Designing a minibinder against a cellulose binding domain

How can a small protein grip a surface where exposed tryptophans sit among glutamines and charged side chains? Aromatic rings offer nonpolar contact, but covering their polar neighbours costs interactions with water that the binder may need to replace. This is the problem posed by our target, a cellulose binding domain-containing protein from Micromonosporaceae. Every structure and binding outcome here is a computational prediction, and none comes from an assay.

Target sequence: MVDQWAGLSPAAGCTASYRVPGQWQGGFQGEVTVRDSGTAPVSGWSVRFAFADGQRISQPWNARLTQSGAEVTAGSTGWNGALTPGARAAFGFLASTSGGTTTGPVSCTAT

Starting binder, 84 residues: MKVTIKYDPDERKFYFKKSSDSEWKEMERDDDSGTARARLGNGDIMIIAFPGKNEINAVVIYKNKPYYGSSVDNEVEFDLPDDD

Computed backbone of the complex, before any changes:
Amino acid sequence: MVDQWAGLSPAAGCTASYRVPGQWQGGFQGEVTVRDSGTAPVSGWSVRFAFADGQRISQPWNARLTQSGAEVTAGSTGWNGALTPGARAAFGFLASTSGGTTTGPVSCTAT
Amino acid sequence: MKVTIKYDPDERKFYFKKSSDSEWKEMERDDDSGTARARLGNGDIMIIAFPGKNEINAVVIYKNKPYYGSSVDNEVEFDLPDDD
Repeated sequence: MVDQWAGLSPAAGCTASYRVPGQWQGGFQGEVTVRDSGTAPVSGWSVRFAFADGQRISQPWNARLTQSGAEVTAGSTGWNGALTPGARAAFGFLASTSGGTTTGPVSCTAT
Repeated sequence: MKVTIKYDPDERKFYFKKSSDSEWKEMERDDDSGTARARLGNGDIMIIAFPGKNEINAVVIYKNKPYYGSSVDNEVEFDLPDDD
């Protein structure tokens, strides 16, 4: 039983937030900010989300990023994965779109 | 048209200029990410610059087209096409 996990132990964890700081006809810049949301350091992170509107990433940076169909997985590099609680890293990309710039829920897994 | 971005590693700041300008202008930096941004013209050109491990990177969105460049020497230059 893990009824005591709420509020008792340090948890390594991360959150990710997504925004679109730039947009033009047929394309946009996505940016994801990763934050150590726990009480313990993380050594790396992995972000996953799905595009809803046929977006295709053409140029990622600051992440080891892959896209398979609508699914995007972006992992930390060897230089931006270590975070202390409250610290942040960011990665970005250029993408094409035929419609919107939104994603489904953005998840982060600490490693 | 030429746009040049430079990075000062001591200040951790990005600057840009067009070839027609006489002086460098500081880009606005997001302290959390280290990413810097600028707009010039009447917003017709957007510049995004960010540091990597051993290089700097920049994207210039010009006439709705993105141009990506990187440099290990703290300076990136873009030679942007003109439709006219």

In the starting model, binder F50 and V59 rest against target W61, binder I61, N64 and P66 gather around target W24, and binder K53 lies against target W79. Binder D30, D32 and R37 form salt bridges with target R19, R88 and E31, respectively. Each variant is compared with the parent sequence, meaning the best design so far.

What happens with P66K, in binder strand 7?

Result: Predicted binding is about the same, and the parent sequence stays. The proline lies against target W24, whereas the lysine hydrogen bonds to target S58 and contacts L94. The binder also shifts, bringing its M46 against target W24 and its I48 against target W61. The gains and losses may cancel.

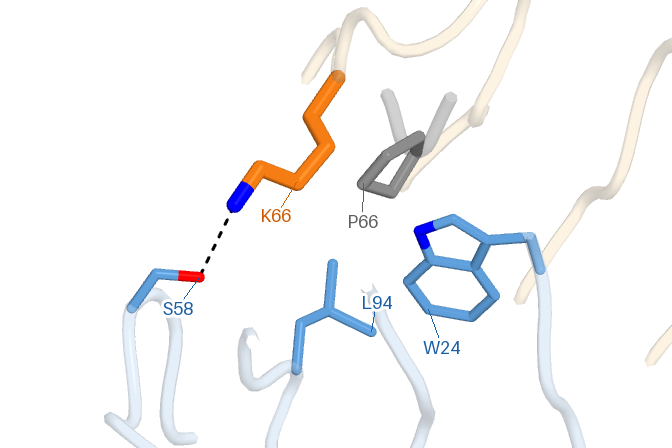
P66K beside target W24, S58 and L94, with the old side chain gray, the new one orange and target residues blue. Each close-up shows one of several predicted models, with close polar atoms joined by dashes; a bond that most other predictions lack is treated as absent in the text.

How does F50R, in binder strand 5, fare?

Result: Computed binding goes down, so F50 stays. The phenylalanine rests against target W61, while the arginine variant cannot be placed reliably on the target. A likely reason is that a flexible, charged side chain poorly replaces the contact between aromatic rings.

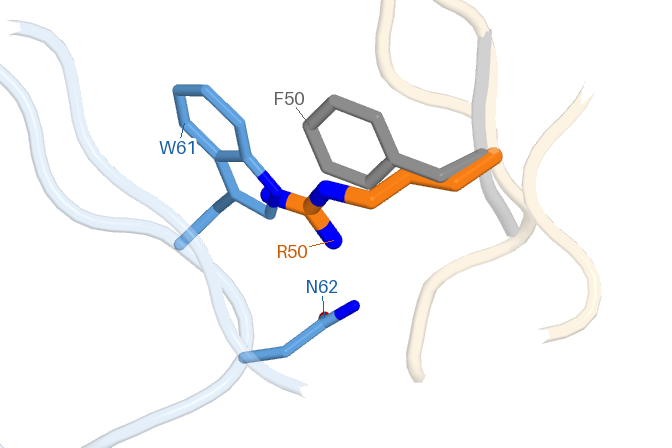
F50R overlaid on the parent's pose, near target W61 and N62.

What does I48T, in the same strand, do?

Result: Predicted binding is stronger, and T48 joins the parent sequence. Isoleucine presses against target Q29, which the smaller, more polar threonine only grazes. Elsewhere, binder V59, I61 and Y68 gain contacts with target Q29, G22 and W61, respectively. Less bulk here may let the neighbouring strands settle closer.

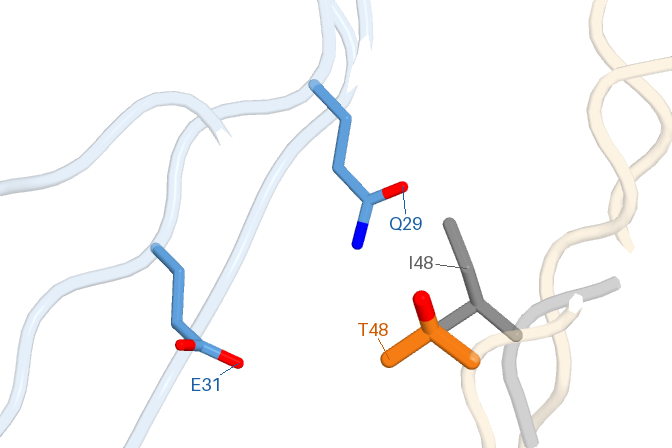
I48T with target Q29 and E31.

What about G52Y, in the binder loop after strand 5?

Result: The predicted loss is large, and G52 stays. Glycine lightly brushes target N62 and W79, and the tyrosine variant has no dependable binding geometry. There may be no room for a ring, or the loop may need a backbone shape that glycine adopts most easily.

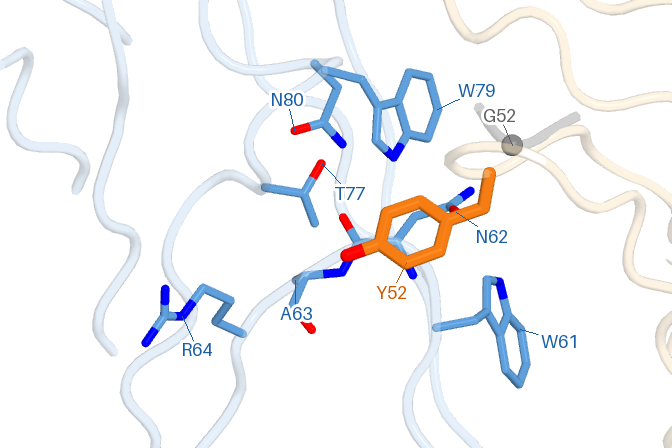
G52Y overlaid on the parent's pose, among target residues including W61, N62 and W79.

How does binding respond to N64T, in the binder loop between strands 6 and 7?

Result: Predicted affinity is lower, so N64 remains. Asparagine contacts target W24 and Q25 and hydrogen bonds to the Q25 backbone. Threonine keeps only a faint contact with W24, and binder V59 loses its contact with target Q29. The shorter, branched side chain probably cannot reach the backbone as the amide does.

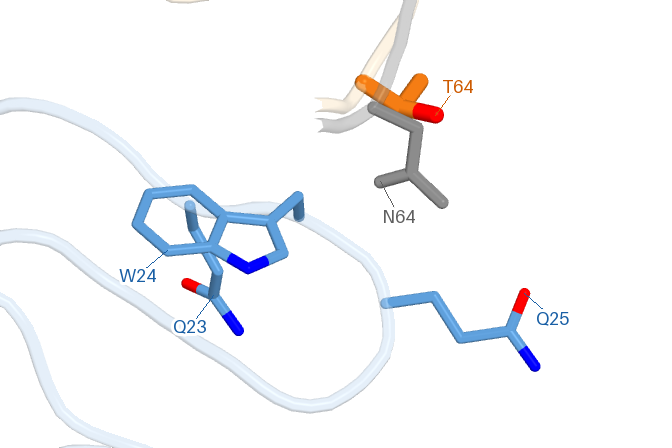
N64T with target Q23, W24 and Q25.

Back at the binder's loop glycine, what does G52W bring?

Result: It is predicted to be deleterious and is dropped. In place of glycine's light contacts with target N62 and W79, there is again no trustworthy arrangement to inspect. Both aromatic substitutions fit a need for space or flexibility, though size alone does not explain why tyrosine costs more.

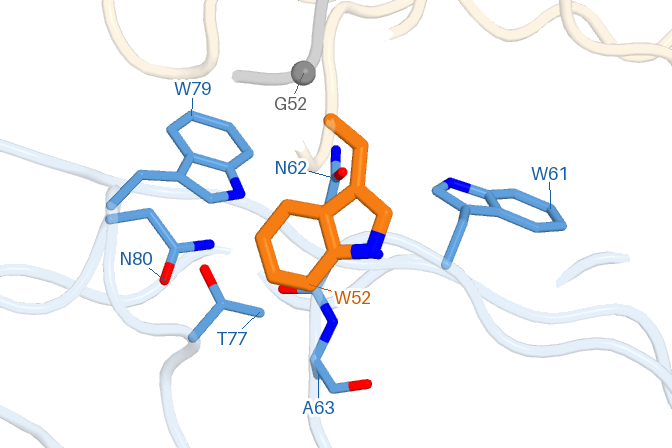
G52W overlaid on the parent's pose, with target residues including W61, N62 and W79.

What follows from Y68D, in binder strand 7?

Result: Predicted binding is weaker, and the parent sequence stands. Tyrosine lies against target Q59 and W61. Aspartate hydrogen bonds to Q59 but gives up W61. Binder D30 gains a salt bridge with target R19 and binder T35 a hydrogen bond to target E31, while binder D32 loses close contact with target R88. The added polar interactions apparently do not repay the lost packing.

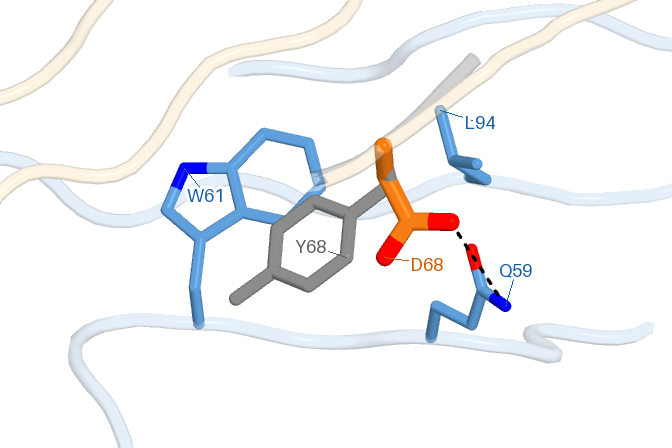
Y68D with target Q59, W61 and L94.

What if K53E reverses a charge in the binder loop after strand 5?

Result: Computed binding goes up, and E53 is carried forward. Both side chains lie against target W79, so the contacts do not explain the gain. A longer-range electrostatic effect is one possibility.

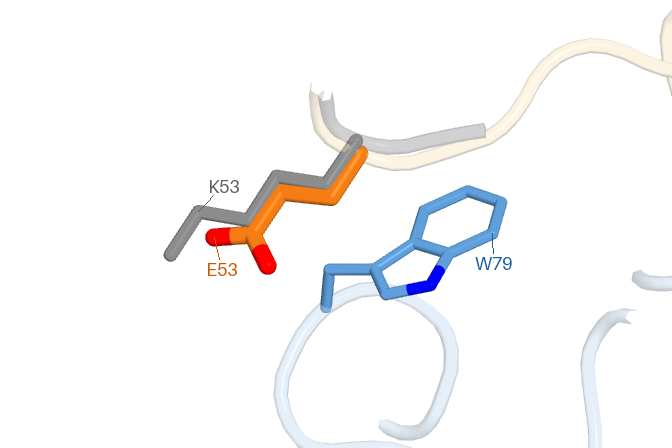
K53E beside target W79.

How does N64S fare in the binder loop before strand 7?

Result: This is a predicted loss, and N64 stays. Serine preserves the contact with target W24 but lacks the hydrogen bond to the target Q25 backbone. Threonine also lacks that bond, which suggests that the reach of the amide matters.

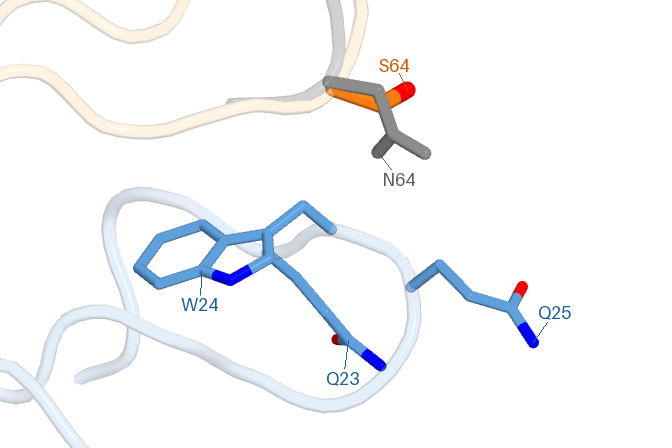
N64S with target Q23, W24 and Q25.

Next door, in binder strand 7, what does K65A do?

Result: It is predicted to be neutral and is not adopted. Lysine and alanine both only skim target W24, so this side chain probably contributes little. Binder T35 gains a hydrogen bond to target E31 and binder N64 a contact with target Q25, without evident benefit.

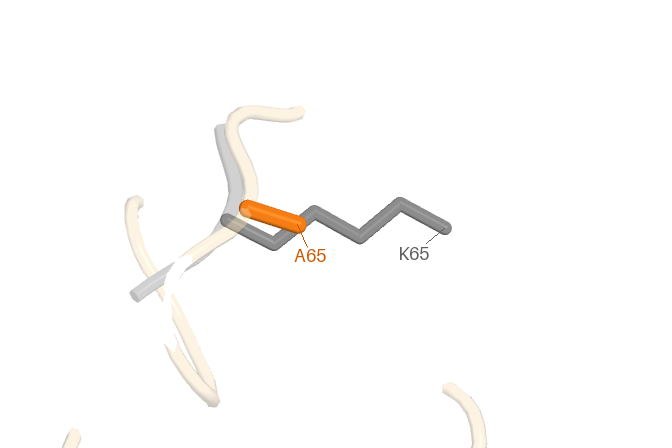
K65A, with no target residue near enough to be drawn.

What comes of N57E, in binder strand 6?

Result: Predicted affinity is lower, so N57 is retained. Both residues make only marginal contact with target W61 and N62, leaving the loss unexplained. Placing a charge near the interface without a partner may carry a cost.

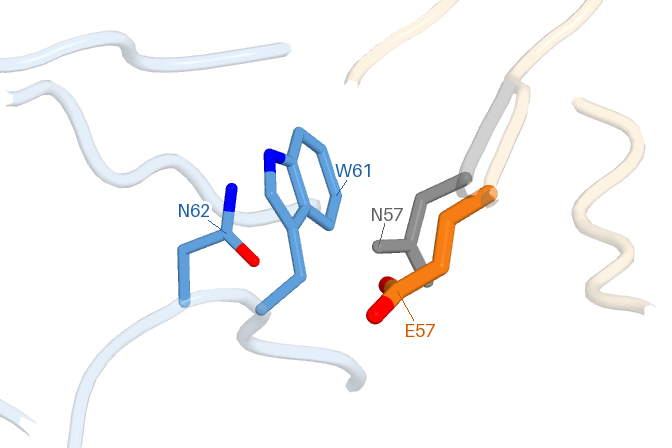
N57E with target W61 and N62.

How does R37I, in binder strand 4, affect binding?

Result: There is a predicted gain, and I37 enters the parent sequence. Arginine forms a salt bridge with target E31 but also sits near the positive target R19. Isoleucine just brushes R19, and binder T35 gains a hydrogen bond to E31. Relief from repulsion may outweigh the lost bridge, so a charge is best judged against all its neighbours.

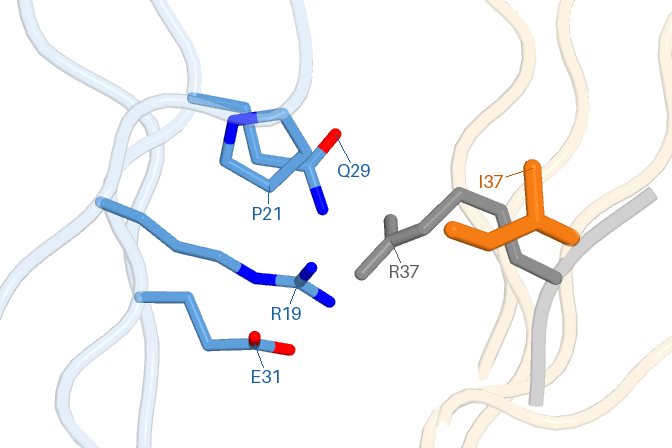
R37I with target R19, P21, Q29 and E31.

Returning to binder strand 7, what about Y68R?

Result: Predicted binding is stronger, and R68 is kept. Tyrosine contacts target Q59 and W61, and arginine holds on to W61. Binder T48 gains contact with target Q29, while binder V59 loses contact with target W61. Arginine's flat, positive end can interact favorably with an aromatic ring. Together with the aspartate variant, this suggests that reaching W61 matters here.

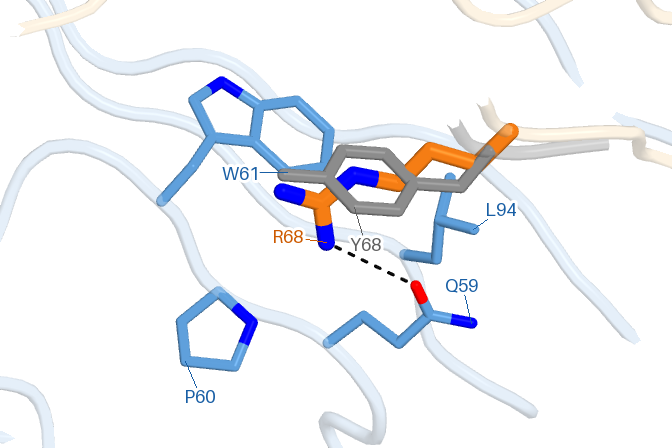
Y68R with target Q59, P60, W61 and L94.

What does P66K, in strand 7, do in the present parent sequence?

Result: Computed binding goes down, and P66 stays. Lysine keeps proline's contact with target W24 and adds L94, while binder I61 gains target Q23. These contacts do not account for the loss, though proline's rigidity may matter. A substitution predicted to be neutral in one background can be deleterious in another.

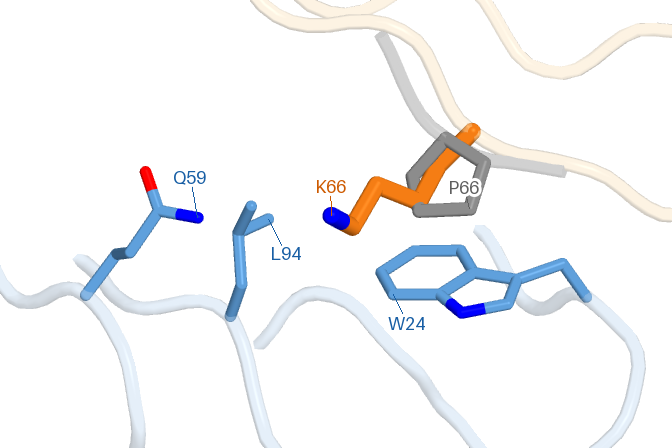
P66K with target W24, Q59 and L94.

What is the effect of V59M, in binder strand 6?

Result: Predicted binding is much weaker, so V59 remains. Both valine and methionine contact target Q29 and L94, and the partners alone offer no explanation. Compact, branched valine suits a strand and may fit a space that the longer, more flexible methionine fills poorly.

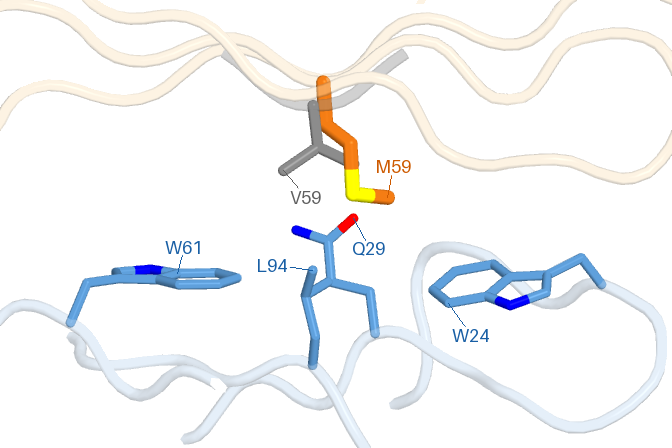
V59M with target W24, Q29, W61 and L94.

How does D32E, in the binder loop between strands 3 and 4, fare?

Result: Predicted affinity is essentially unchanged, and D32 stays. Both residues lie against target R88, but aspartate's salt bridge gives way to a hydrogen bond from the glutamate's backbone. The two arrangements may be of similar worth.

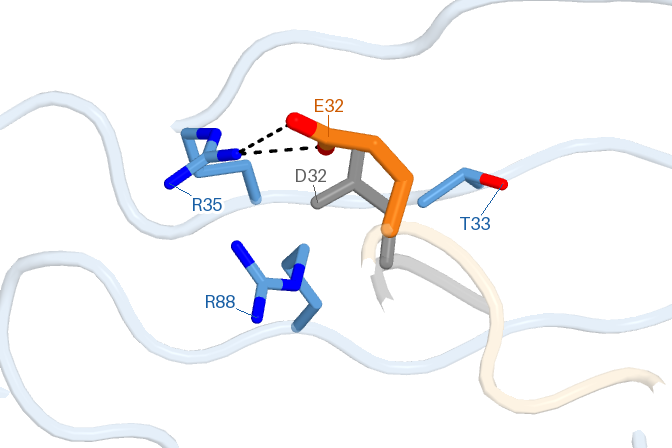
D32E with the target's T33, R35 and R88.

What happens with T35R, in binder strand 4?

Result: It is predicted to be beneficial and is carried forward. Threonine's hydrogen bond to target E31 becomes a salt bridge, although the arginine sits near target R19. Binder D30 leaves target R19 and the like-charged E31 to form a salt bridge with target R88. Binder D32 gains contact with target A87, and binder S33 loses a hydrogen bond to target E31. Arginine at binder position 37 has the same charged neighbours, so the gain here may depend on this wider rearrangement.

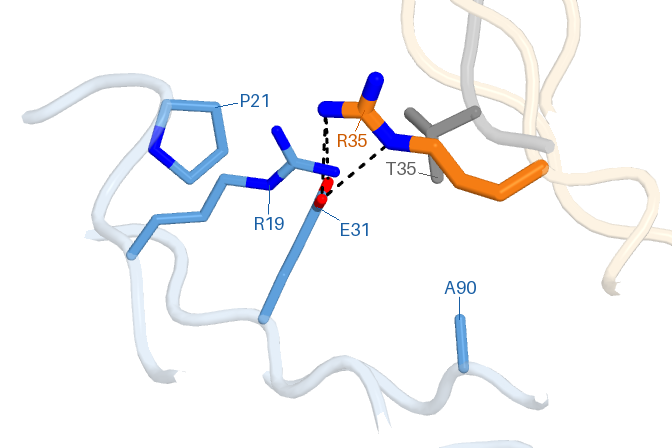
T35R with target R19, P21, E31 and A90.

The best design carries I48T, K53E, R37I, Y68R and T35R. Its predicted binding is far stronger than that of the start, and its interface is modelled with confidence.

Final sequence: MKVTIKYDPDERKFYFKKSSDSEWKEMERDDDSGRAIARLGNGDIMITAFPGENEINAVVIYKNKPYRGSSVDNEVEFDLPDDD

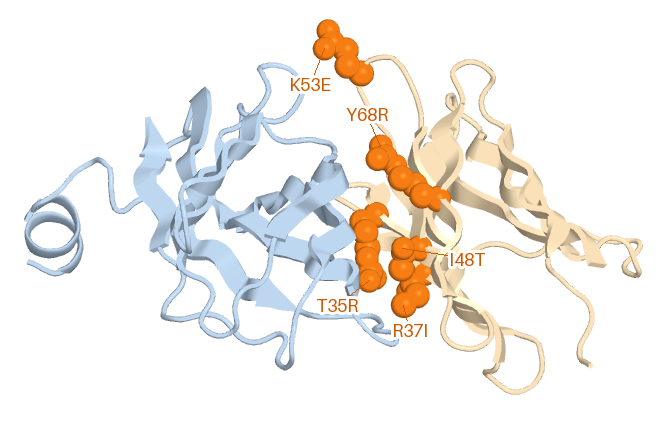
The whole final complex, with the target pale blue, the binder pale orange and side chains that differ from the start as orange spheres.

What, then, does this target want from a binder? The predictions favor close contact with its tryptophans. Around target W61, they favor an aromatic F50, a compact V59 and a long R68, which in the final model also hydrogen bonds to target Q59. Around target W24, binder I61 and P66 supply nonpolar contact, and asparagine is preferred at position 64, probably for its reach to the target backbone. Near target W79, the preferred binder loop has glycine at 52 and glutamate at 53.

On the polar part of the site, the predictions favor a small threonine at binder position 48, which ends up hydrogen bonded to target Q29. They also favor acidic binder residues at 30 and 32 facing target R88, arginine at 35 facing target E31, and uncharged isoleucine at 37 near target R19. In the binder, they disfavor arginine at 50, large rings at 52, glutamate at 57, methionine at 59, short hydroxyl side chains at 64, aspartate at 68 and, in the later background, lysine at 66.